Side-chain chemistry at an antibody interface with a YpeB-like protein

A binder for this site on the peptidase YpeB-like protein from Micromonosporaceae had to meet two different surfaces at once. The strands mixed glutamates with leucines and isoleucines, while the adjoining loops presented arginines, a tyrosine and exposed backbone. Covering nonpolar side chains generally helps binding, but pulling their charged neighbours out of water has a cost unless they find partners.

The target sequence was: MTDAELIAIARARAAELGRTSLSDAEVEVLGPEAEVLLRDPRYARGGGLLVIIETATGTVLRVIPQL

The starting antibody Fv was: VH: EVQLVESGGGLVQPGGSLRLSCAASGFTLSRFIMNWVRQAPGKGLEWVGEILSKSQGGTTHYAESVKGRFTISRDDSKNSLYLQMNSLKTEDTAVYYCAREKTFVFRRGRGNYYEFPWGQGTTVTVSS VL: DIVMTQTPLSLSVTPGQPASISCKSSQSLVNDFGNTHLNWVLQKPGQSPQRLIYEVSNRDSGVPDRFSGSGSGTDFTLKISRVEAEDVGVYYCMQSFGELTFGQGTKLEIK

A model of the two together, with the target as the first chain:
């Protein structure tokens, strides 16, 4: 699964939570899981989401707010 | 363990220059917002400036009282933060602290990223 | 600049008694995502500052539960339910909504 596919999954989940301004993304793949950090470039602080995805299935395992 | 160690303080005459360093260990300094905060003798804490994380573009901002005289920079290869102070005034006399501020982080390998560590401080005295 | 105003500036407390410190910001510290960027910092005599509380009410690791924070928007309070000798020092509210700014500090002494 590519970084772009992982980001798309994470953004779809953020949109379900009403978070559509998180236009910056970073991906870290750690074995069977990927971590996608979504953030709003307007703010230096707070408001981001960390989305944990199973790379084999694209299943969102967890969403962690960034305070 | 996370540590911040300031150095480079000393006695300097008005109009002089001084460069402070803040050596970081136990974390990657460029992943955080780093702040300089000072405290004049017997006074409260005063923010001096910041440098945003590398992923945020490394943008710097300064308190009005130091703007144009002080410059914050970072050397990623040395994991160190710097404060270049020019045109020093007696009112710049203070203990200078560096402090790490949380930014956006990945979960793995990030056990202490919510902490807000301060260094021990380095003393700058601006006097004739 | 966001101005942070603390009251009182000095507080003398009998050991075992409660203490309360107020902080008011010149603008809301709540971002578009509902995060409130208000912190409390303690500087004990001869020491570097240390953060006690972040996001209004969350205690940093190792901070005793006799410390509690509350408030909303622009009005915030730090409470110490029973002051101990080790609590002496200067307490600052600090906003991290933008570039950091501090209240004037409240000096806590034991009488």
């Amino acid at each position: 699964m590519t970084d772009a596919e992982l980001i798309a999954i994470a953004r779809a989940r953020a949109a379900e939570l009403g978070r559509t301004s998180l236009s910056d993304a970073e991906v870290e793949v750690l074995g069977p899981e990927a971590e996608v950090l979504l953030r709003d470039p307007r703010y230096a602080r707070g408001g981001g989401l960390l989305v944990i995805i199973e790379t084999a299935t694209g299943t969102v395992l967890r969403v962690i707010p960034q305070l | 363990e996370v540590q911040l160690v300031e150095s480079g303080g000393g006695l300097v005459q008005p109009g002089g220059s001084l460069r402070l360093s803040c050596a970081a260990s136990g974390f990657t300094l460029s992943r955080f917002i780093m702040n300089w905060v000072r405290q004049a003798p017997g006074k409260g804490l005063e923010w001096v400036g910041e440098i945003l994380s590398k992923s945020q573009g490394g943008t710097t901002h300064y308190a009005e009282s130091v703007k144009g005289r002080f410059t914050i920079s970072r050397d990623d290869s040395k994991n160190s933060l710097y404060l270049q102070m020019n045109s020093l005034k007696t009112e710049d006399t203070a203990v200078y602290y560096c402090a790490r501020e949380k930014t956006f982080v990945f979960r793995r390998g990030r056990g202490n990223y919510y902490e807000f560590p301060w260094g021990q401080g380095t003393t700058v005295t601006v006097s004739s | 600049d966001i101005v942070m105003t603390q009251t009182p500036l000095s507080l003398s407390v009998t050991p075992g008694q409660p203490a309360s410190i107020s902080c008011k910001s010149s603008q809301s510290l709540v971002n578009d995502f509902g995060n409130t960027h208000l912190n409390w910092v303690l500087q004990k005599p001869g020491q570097s500052p240390q953060r006690l509380i972040y996001e209004v009410s969350n205690r940093d690791s190792g901070v005793p539960d006799r410390f509690s924070g509350s408030g909303s928007g622009t009005d915030f309070t730090l409470k110490i339910s029973r002051v101990e000798a080790e609590d002496v020092g200067v307490y600052y509210c600090m906003q991290s909504f933008g570039e950091l700014t501090f209240g004037q500090g409240t000096k806590l002494e034991i009488k």

Every structure here was predicted, and every effect was computed from the modelled interface rather than measured. Numbering runs sequentially along each chain, with antibody residues marked VH or VL. Each step was made on the best design so far, called the reference, and compared with it.

In the first step, the binder bearing VH Phe106His was predicted to perform like the reference. In CDR-H3, the phenylalanine had spread across target Glu26, Val27, Glu28, Glu35, Leu37 and Leu50. Histidine covered only Glu35 and Leu50, and nearby VH Phe104 lost some packing. A new hydrogen bond from the histidine to target Glu35 may have made up the difference. Phenylalanine stayed.

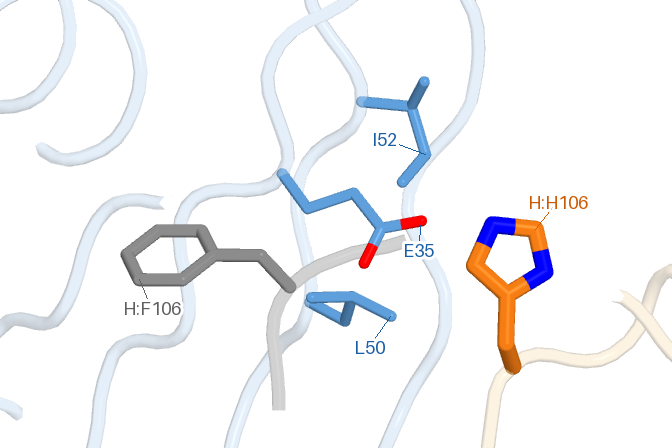
VH Phe106His, with the old binder laid onto the new pose, shows the old side chain in gray, the new one in orange and target Glu35, Leu50 and Ile52 in blue. The close-ups each come from a single predicted structure, whose polar contacts are dashed; the text follows the consensus of the predictions, so the two can differ.

The VL Glu55Phe variant was no different from the reference in predicted binding. This CDR-L2 glutamate had only grazed target Leu67, whereas the ring rested against it. That nonpolar gain was perhaps offset by the loss of a hydrogen bond from VL Asn35 to the backbone of target Gly47, and the substitution was not kept.

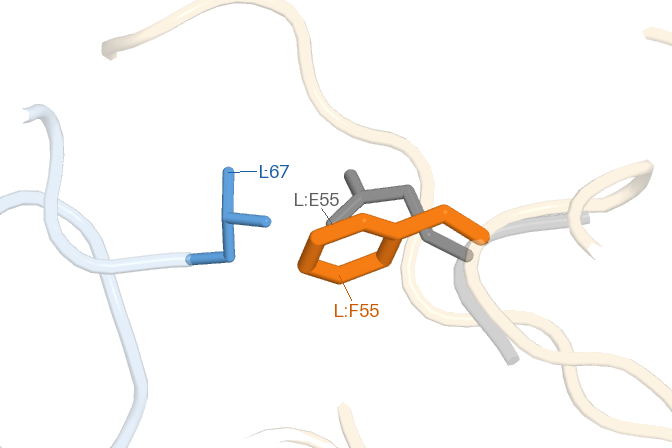
VL Glu55Phe is shown beside target Leu67.

With VL Ser96Thr in place, computed binding stayed level. Both small hydroxyl side chains sat in CDR-L3 at the fringe of target Arg45. Elsewhere, VH Tyr114 settled against target Leu67, while VL Asn35 again lost its bond to target Gly47. The reference was unchanged.

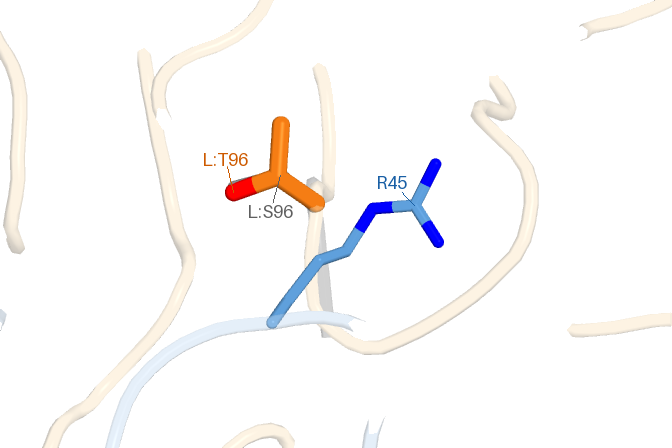
VL Ser96Thr is shown with target Arg45.

Relative to the reference, VH Arg107Ala made the modelled interaction neither stronger nor weaker. This CDR-H3 arginine had formed salt bridges with target Glu33 and Glu35 and leaned on Ile52, but it also lay near the like charge of target Arg62. Alanine kept only the backbone hydrogen bond to Glu35. Relief from repulsion, along with a new hydrogen bond between VH Ser55 and target Arg39, may have balanced the losses. Arginine remained.

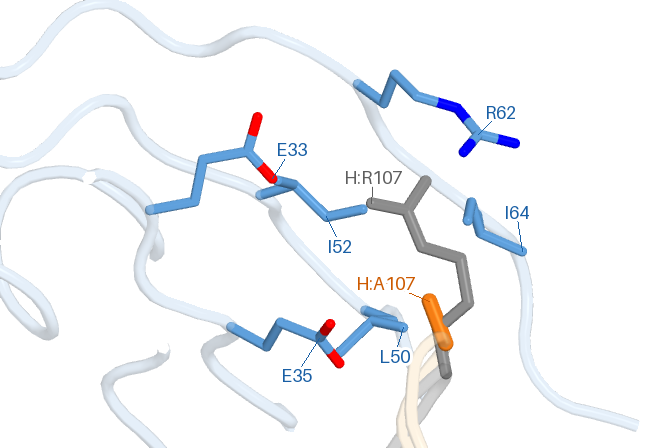
VH Arg107Ala is shown among target Glu33, Glu35, Ile52 and Arg62.

The prediction for VH Arg107Leu was unaltered binding. Leucine also gave up the salt bridges and kept the backbone bond, but it reached target Ile64, and VH Arg31 paired with target Glu28. It was not adopted. Three very different side chains had fared alike, suggesting that arginine offered little net advantage in this background.

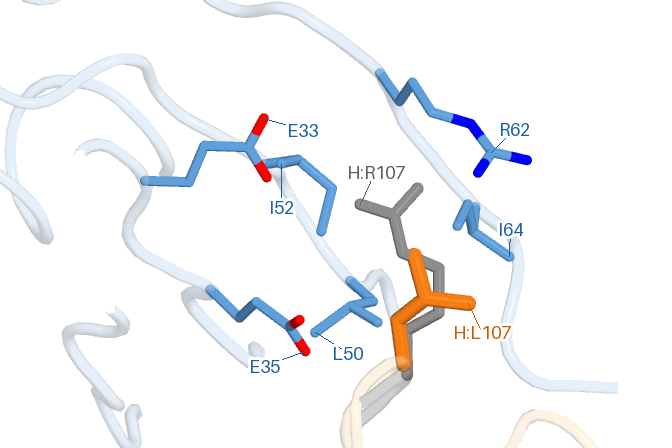
VH Arg107Leu is shown with target Glu33, Glu35, Arg62 and Ile64.

VH Phe104Asn was evaluated next, and the computed verdict was neutral. The CDR-H3 ring had nestled among target Leu37, Arg39, Ala44, Arg45, Gly46, Gly48 and Gln66. Asparagine retained part of that packing and hydrogen-bonded to the backbones of Gly46 and Gly48, plausibly because glycines leave their peptide groups accessible. The substitution was set aside.

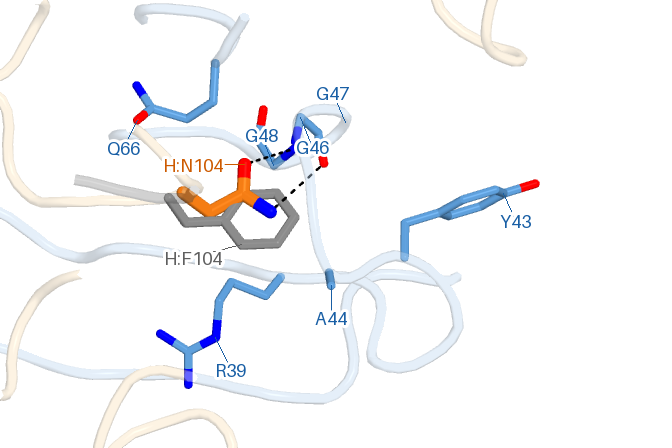
VH Phe104Asn is shown with target Arg39, Gly46, Gly48 and Gln66.

The binder bearing VH Phe104Tyr was also predicted to match the reference. Tyrosine differed by only a hydroxyl, yet it lost the ring's packing and merely brushed target Gln66. The contacts did not explain why this cost nothing, a warning against equating many contacts with importance. The starting design remained the reference.

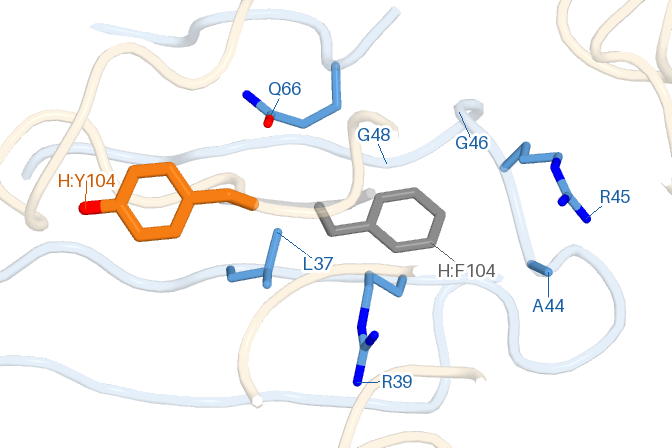
VH Phe104Tyr is shown among target Leu37, Arg39, Arg45 and Gln66.

The VH Ser55Gly variant showed about the same predicted binding as the reference. The CDR-H2 serine had made glancing contact with target Glu26 and Arg39. Glycine hydrogen-bonded to Arg39 through its backbone, and VH Arg31 gained a salt bridge with target Glu28. Added loop flexibility may have cancelled those gains, and serine was retained.

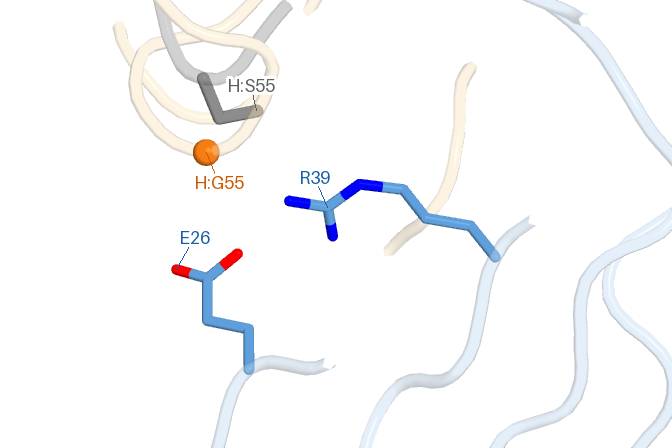
VH Ser55Gly is shown near target Glu26 and Arg39.

With VH Arg110Leu in place, predicted binding rose sharply. The CDR-H3 arginine had formed a salt bridge with target Glu28, whereas leucine lay against target Ile64. Glu28 still had a partner, because VH Arg108 left target Leu30 and took over the bridge, and VH Arg107 added packing against target Glu35. The loop seemingly had a positive charge to spare and benefited from trading it for a nonpolar group. This variant became the reference.

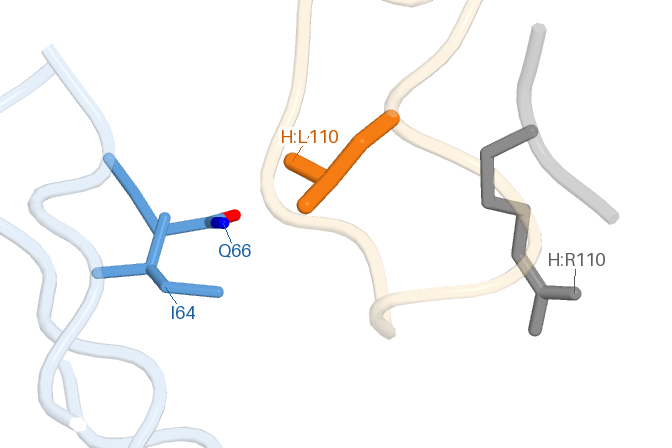
VH Arg110Leu is shown with target Ile64 and Gln66, with the old binder laid onto the new pose.

Relative to that reference, VH Arg107Ala together with VL Gly98Glu made the modelled interaction weaker. Alanine surrendered the salt bridges to target Glu33 and Glu35 and the packing on Glu35 and Ile52. In CDR-L3, glutamate lost the backbone hydrogen bond that glycine had made to target Arg45, and formed no salt bridge despite its complementary charge. The earlier neutral alanine result cast suspicion on the glutamate, but CDR-H3 had since changed, so either could have contributed. Neither was kept.

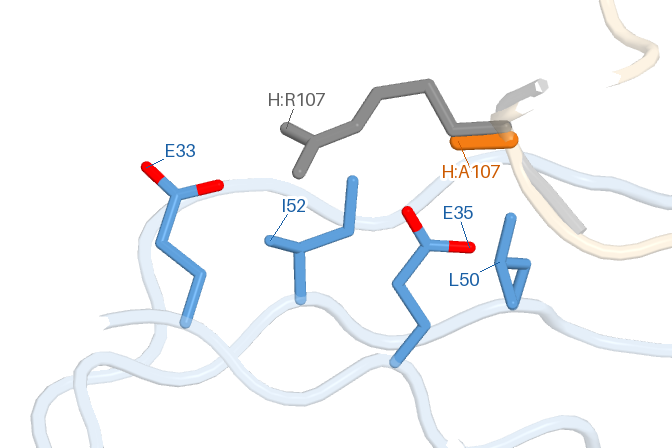
VH Arg107Ala is shown with target Glu33, Glu35, Leu50 and Ile52.

For VH Val105Ser, the prediction was impaired binding. Both residues made the same backbone hydrogen bond to target Gln66, and VH Thr103 even gained one to the backbone of target Ala44, so the contacts offered no clear cause. Branched valine may have helped hold CDR-H3 in an extended shape, and it stayed.

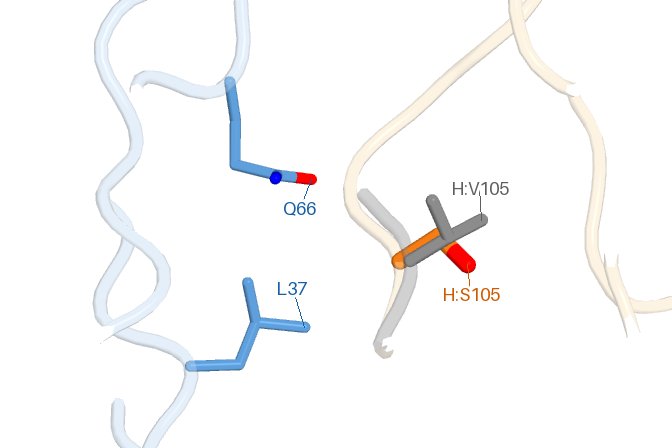
VH Val105Ser is shown beside target Leu37 and Gln66.

When VH Glu101Arg was evaluated, the computed verdict was strongly unfavorable. This CDR-H3 glutamate had joined VH Glu50 in forming salt bridges with target Arg45. Arginine still touched Arg45 but set one positive charge against another, the likely source of the penalty. Packing by VH Ile33 on target Ala44 and by VH Phe104 on Arg45 also disappeared, as did a backbone bond from VH Ser55 to target Arg39. Glutamate was retained.

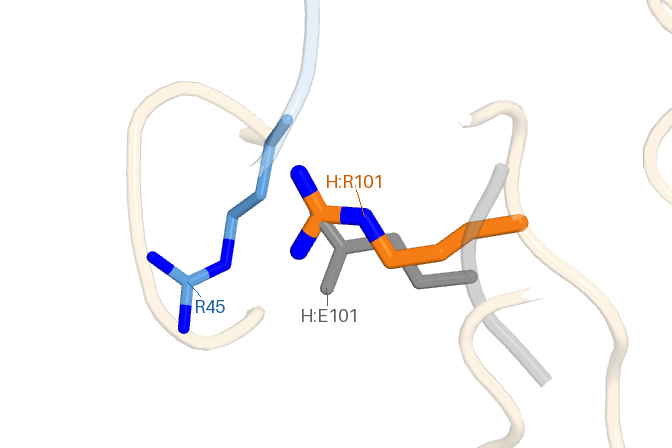
VH Glu101Arg is shown with target Arg45.

The binder bearing VL Phe33Tyr was predicted to outperform the reference. The CDR-L1 ring kept its contacts with target Arg19, Leu22 and Gly47, added packing on Asp40 and Tyr43, and hydrogen-bonded to Asp40. VL Asn31 and VL Asp32 also made new contacts with target Tyr43, although VL Gly98 lost its bond to target Arg45. Tyrosine probably suited this mixed patch by supplying a polar partner without giving up the ring. It was carried forward in the new reference.

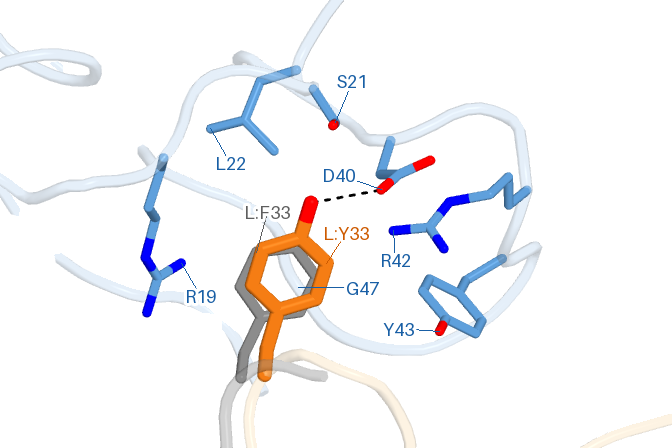
VL Phe33Tyr is shown among target Arg19, Leu22, Asp40, Tyr43 and Gly47.

The variant combining VH Leu110Thr and VL Asp32Tyr was a far weaker binder than the reference in the prediction. Threonine lost leucine's contact with target Ile64. In CDR-L1, tyrosine lost aspartate's salt bridge to target Arg42, along with its hydrogen bonds and packing with Tyr43. Neither newcomer held any steady contact with the target. Because two separate patches changed together, the blame could not be divided, and both substitutions were dropped.

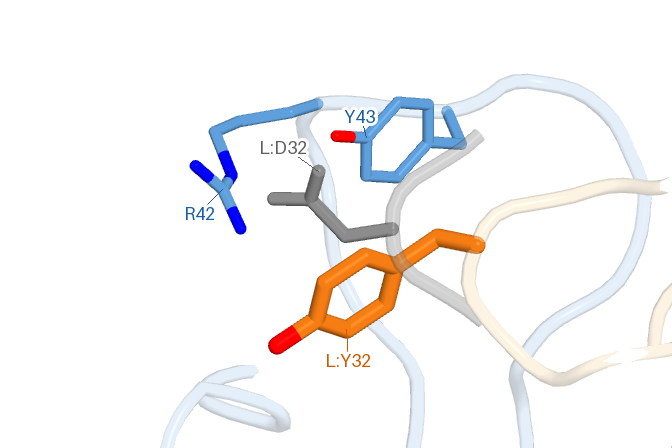
VL Asp32Tyr is shown with target Arg42 and Tyr43.

With VH Gly109Glu and VH Tyr113Arg in place in CDR-H3, computed binding rose. VH position 109 had no lasting target contact before or after. The tyrosine had only skimmed target Pro65, Gln66 and Leu67, whereas arginine hydrogen-bonded to the backbone of Pro65. VL Gly98 regained its bond to target Arg45, while VH Lys102 lost one to target Leu67. Arginine's reach may have helped, as may an acid in this basic loop, but neither was tested alone. Both entered the reference.

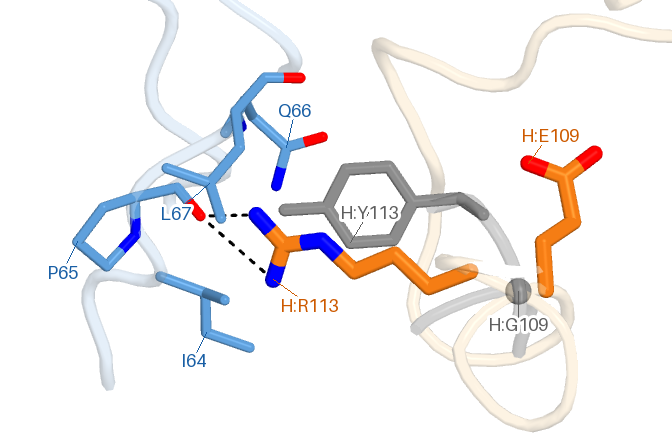
VH Tyr113Arg and VH Gly109Glu are shown with target Ile64, Pro65, Gln66 and Leu67.

Relative to this reference, VH Ile33Arg weakened the predicted interaction. The CDR-H1 isoleucine had rested against target Ala44 and Arg45. Arginine kept that packing and added a hydrogen bond to the Ala44 backbone, but it brought a positive charge close to Arg45, and VH Leu52 lost contact with Ala44. Repulsion plausibly outweighed the new bond, and isoleucine stayed.

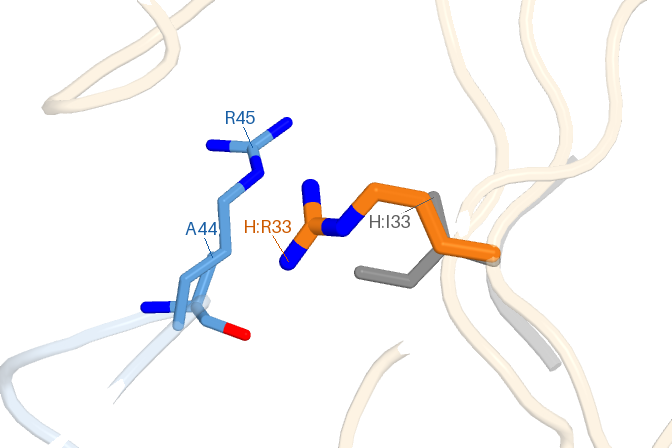
VH Ile33Arg is shown beside target Ala44 and Arg45.

The best design overall carried VH Gly109Glu, VH Arg110Leu, VH Tyr113Arg and VL Phe33Tyr, and was predicted to bind far better than the start. Its sequence was: VH: EVQLVESGGGLVQPGGSLRLSCAASGFTLSRFIMNWVRQAPGKGLEWVGEILSKSQGGTTHYAESVKGRFTISRDDSKNSLYLQMNSLKTEDTAVYYCAREKTFVFRRELGNRYEFPWGQGTTVTVSS VL: DIVMTQTPLSLSVTPGQPASISCKSSQSLVNDYGNTHLNWVLQKPGQSPQRLIYEVSNRDSGVPDRFSGSGSGTDFTLKISRVEAEDVGVYYCMQSFGELTFGQGTKLEIK

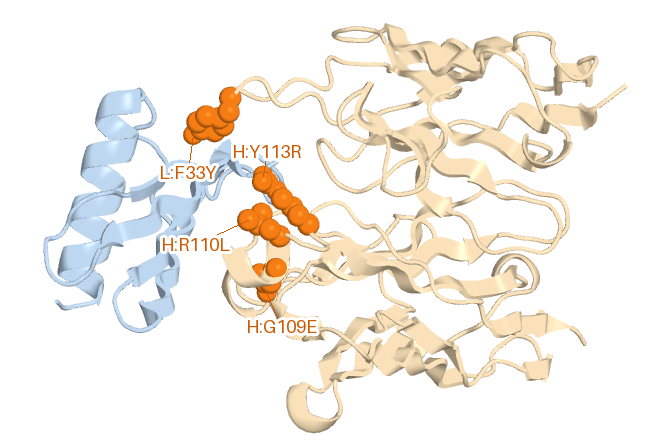
The whole final complex is shown with the target in pale blue, the binder in pale orange and the side chains that differ from the start as orange spheres.

The predictions favored a binder that surrounded target Arg45 with acids at VH 50 and VH 101 and a nonpolar side chain at VH 33. Nearby, they favored aspartate at VL 32 for target Arg42 and Tyr43, although it was only replaced as part of a pair, and tyrosine at VL 33 for target Asp40. In CDR-H3, they preferred valine over serine at VH 105, glutamate at VH 109 together with arginine at VH 113, and above all leucine over arginine at VH 110. That leucine's contact with target Ile64 did not persist in the final model, so shedding the charge may have mattered as much as the packing.

The rings at VH 104 and VH 106 and the arginine at VH 107 covered much of the target's strands, yet each tolerated replacement in the starting background. What the predictions most clearly discouraged was positive charge beside target Arg45, even when it came with an extra hydrogen bond.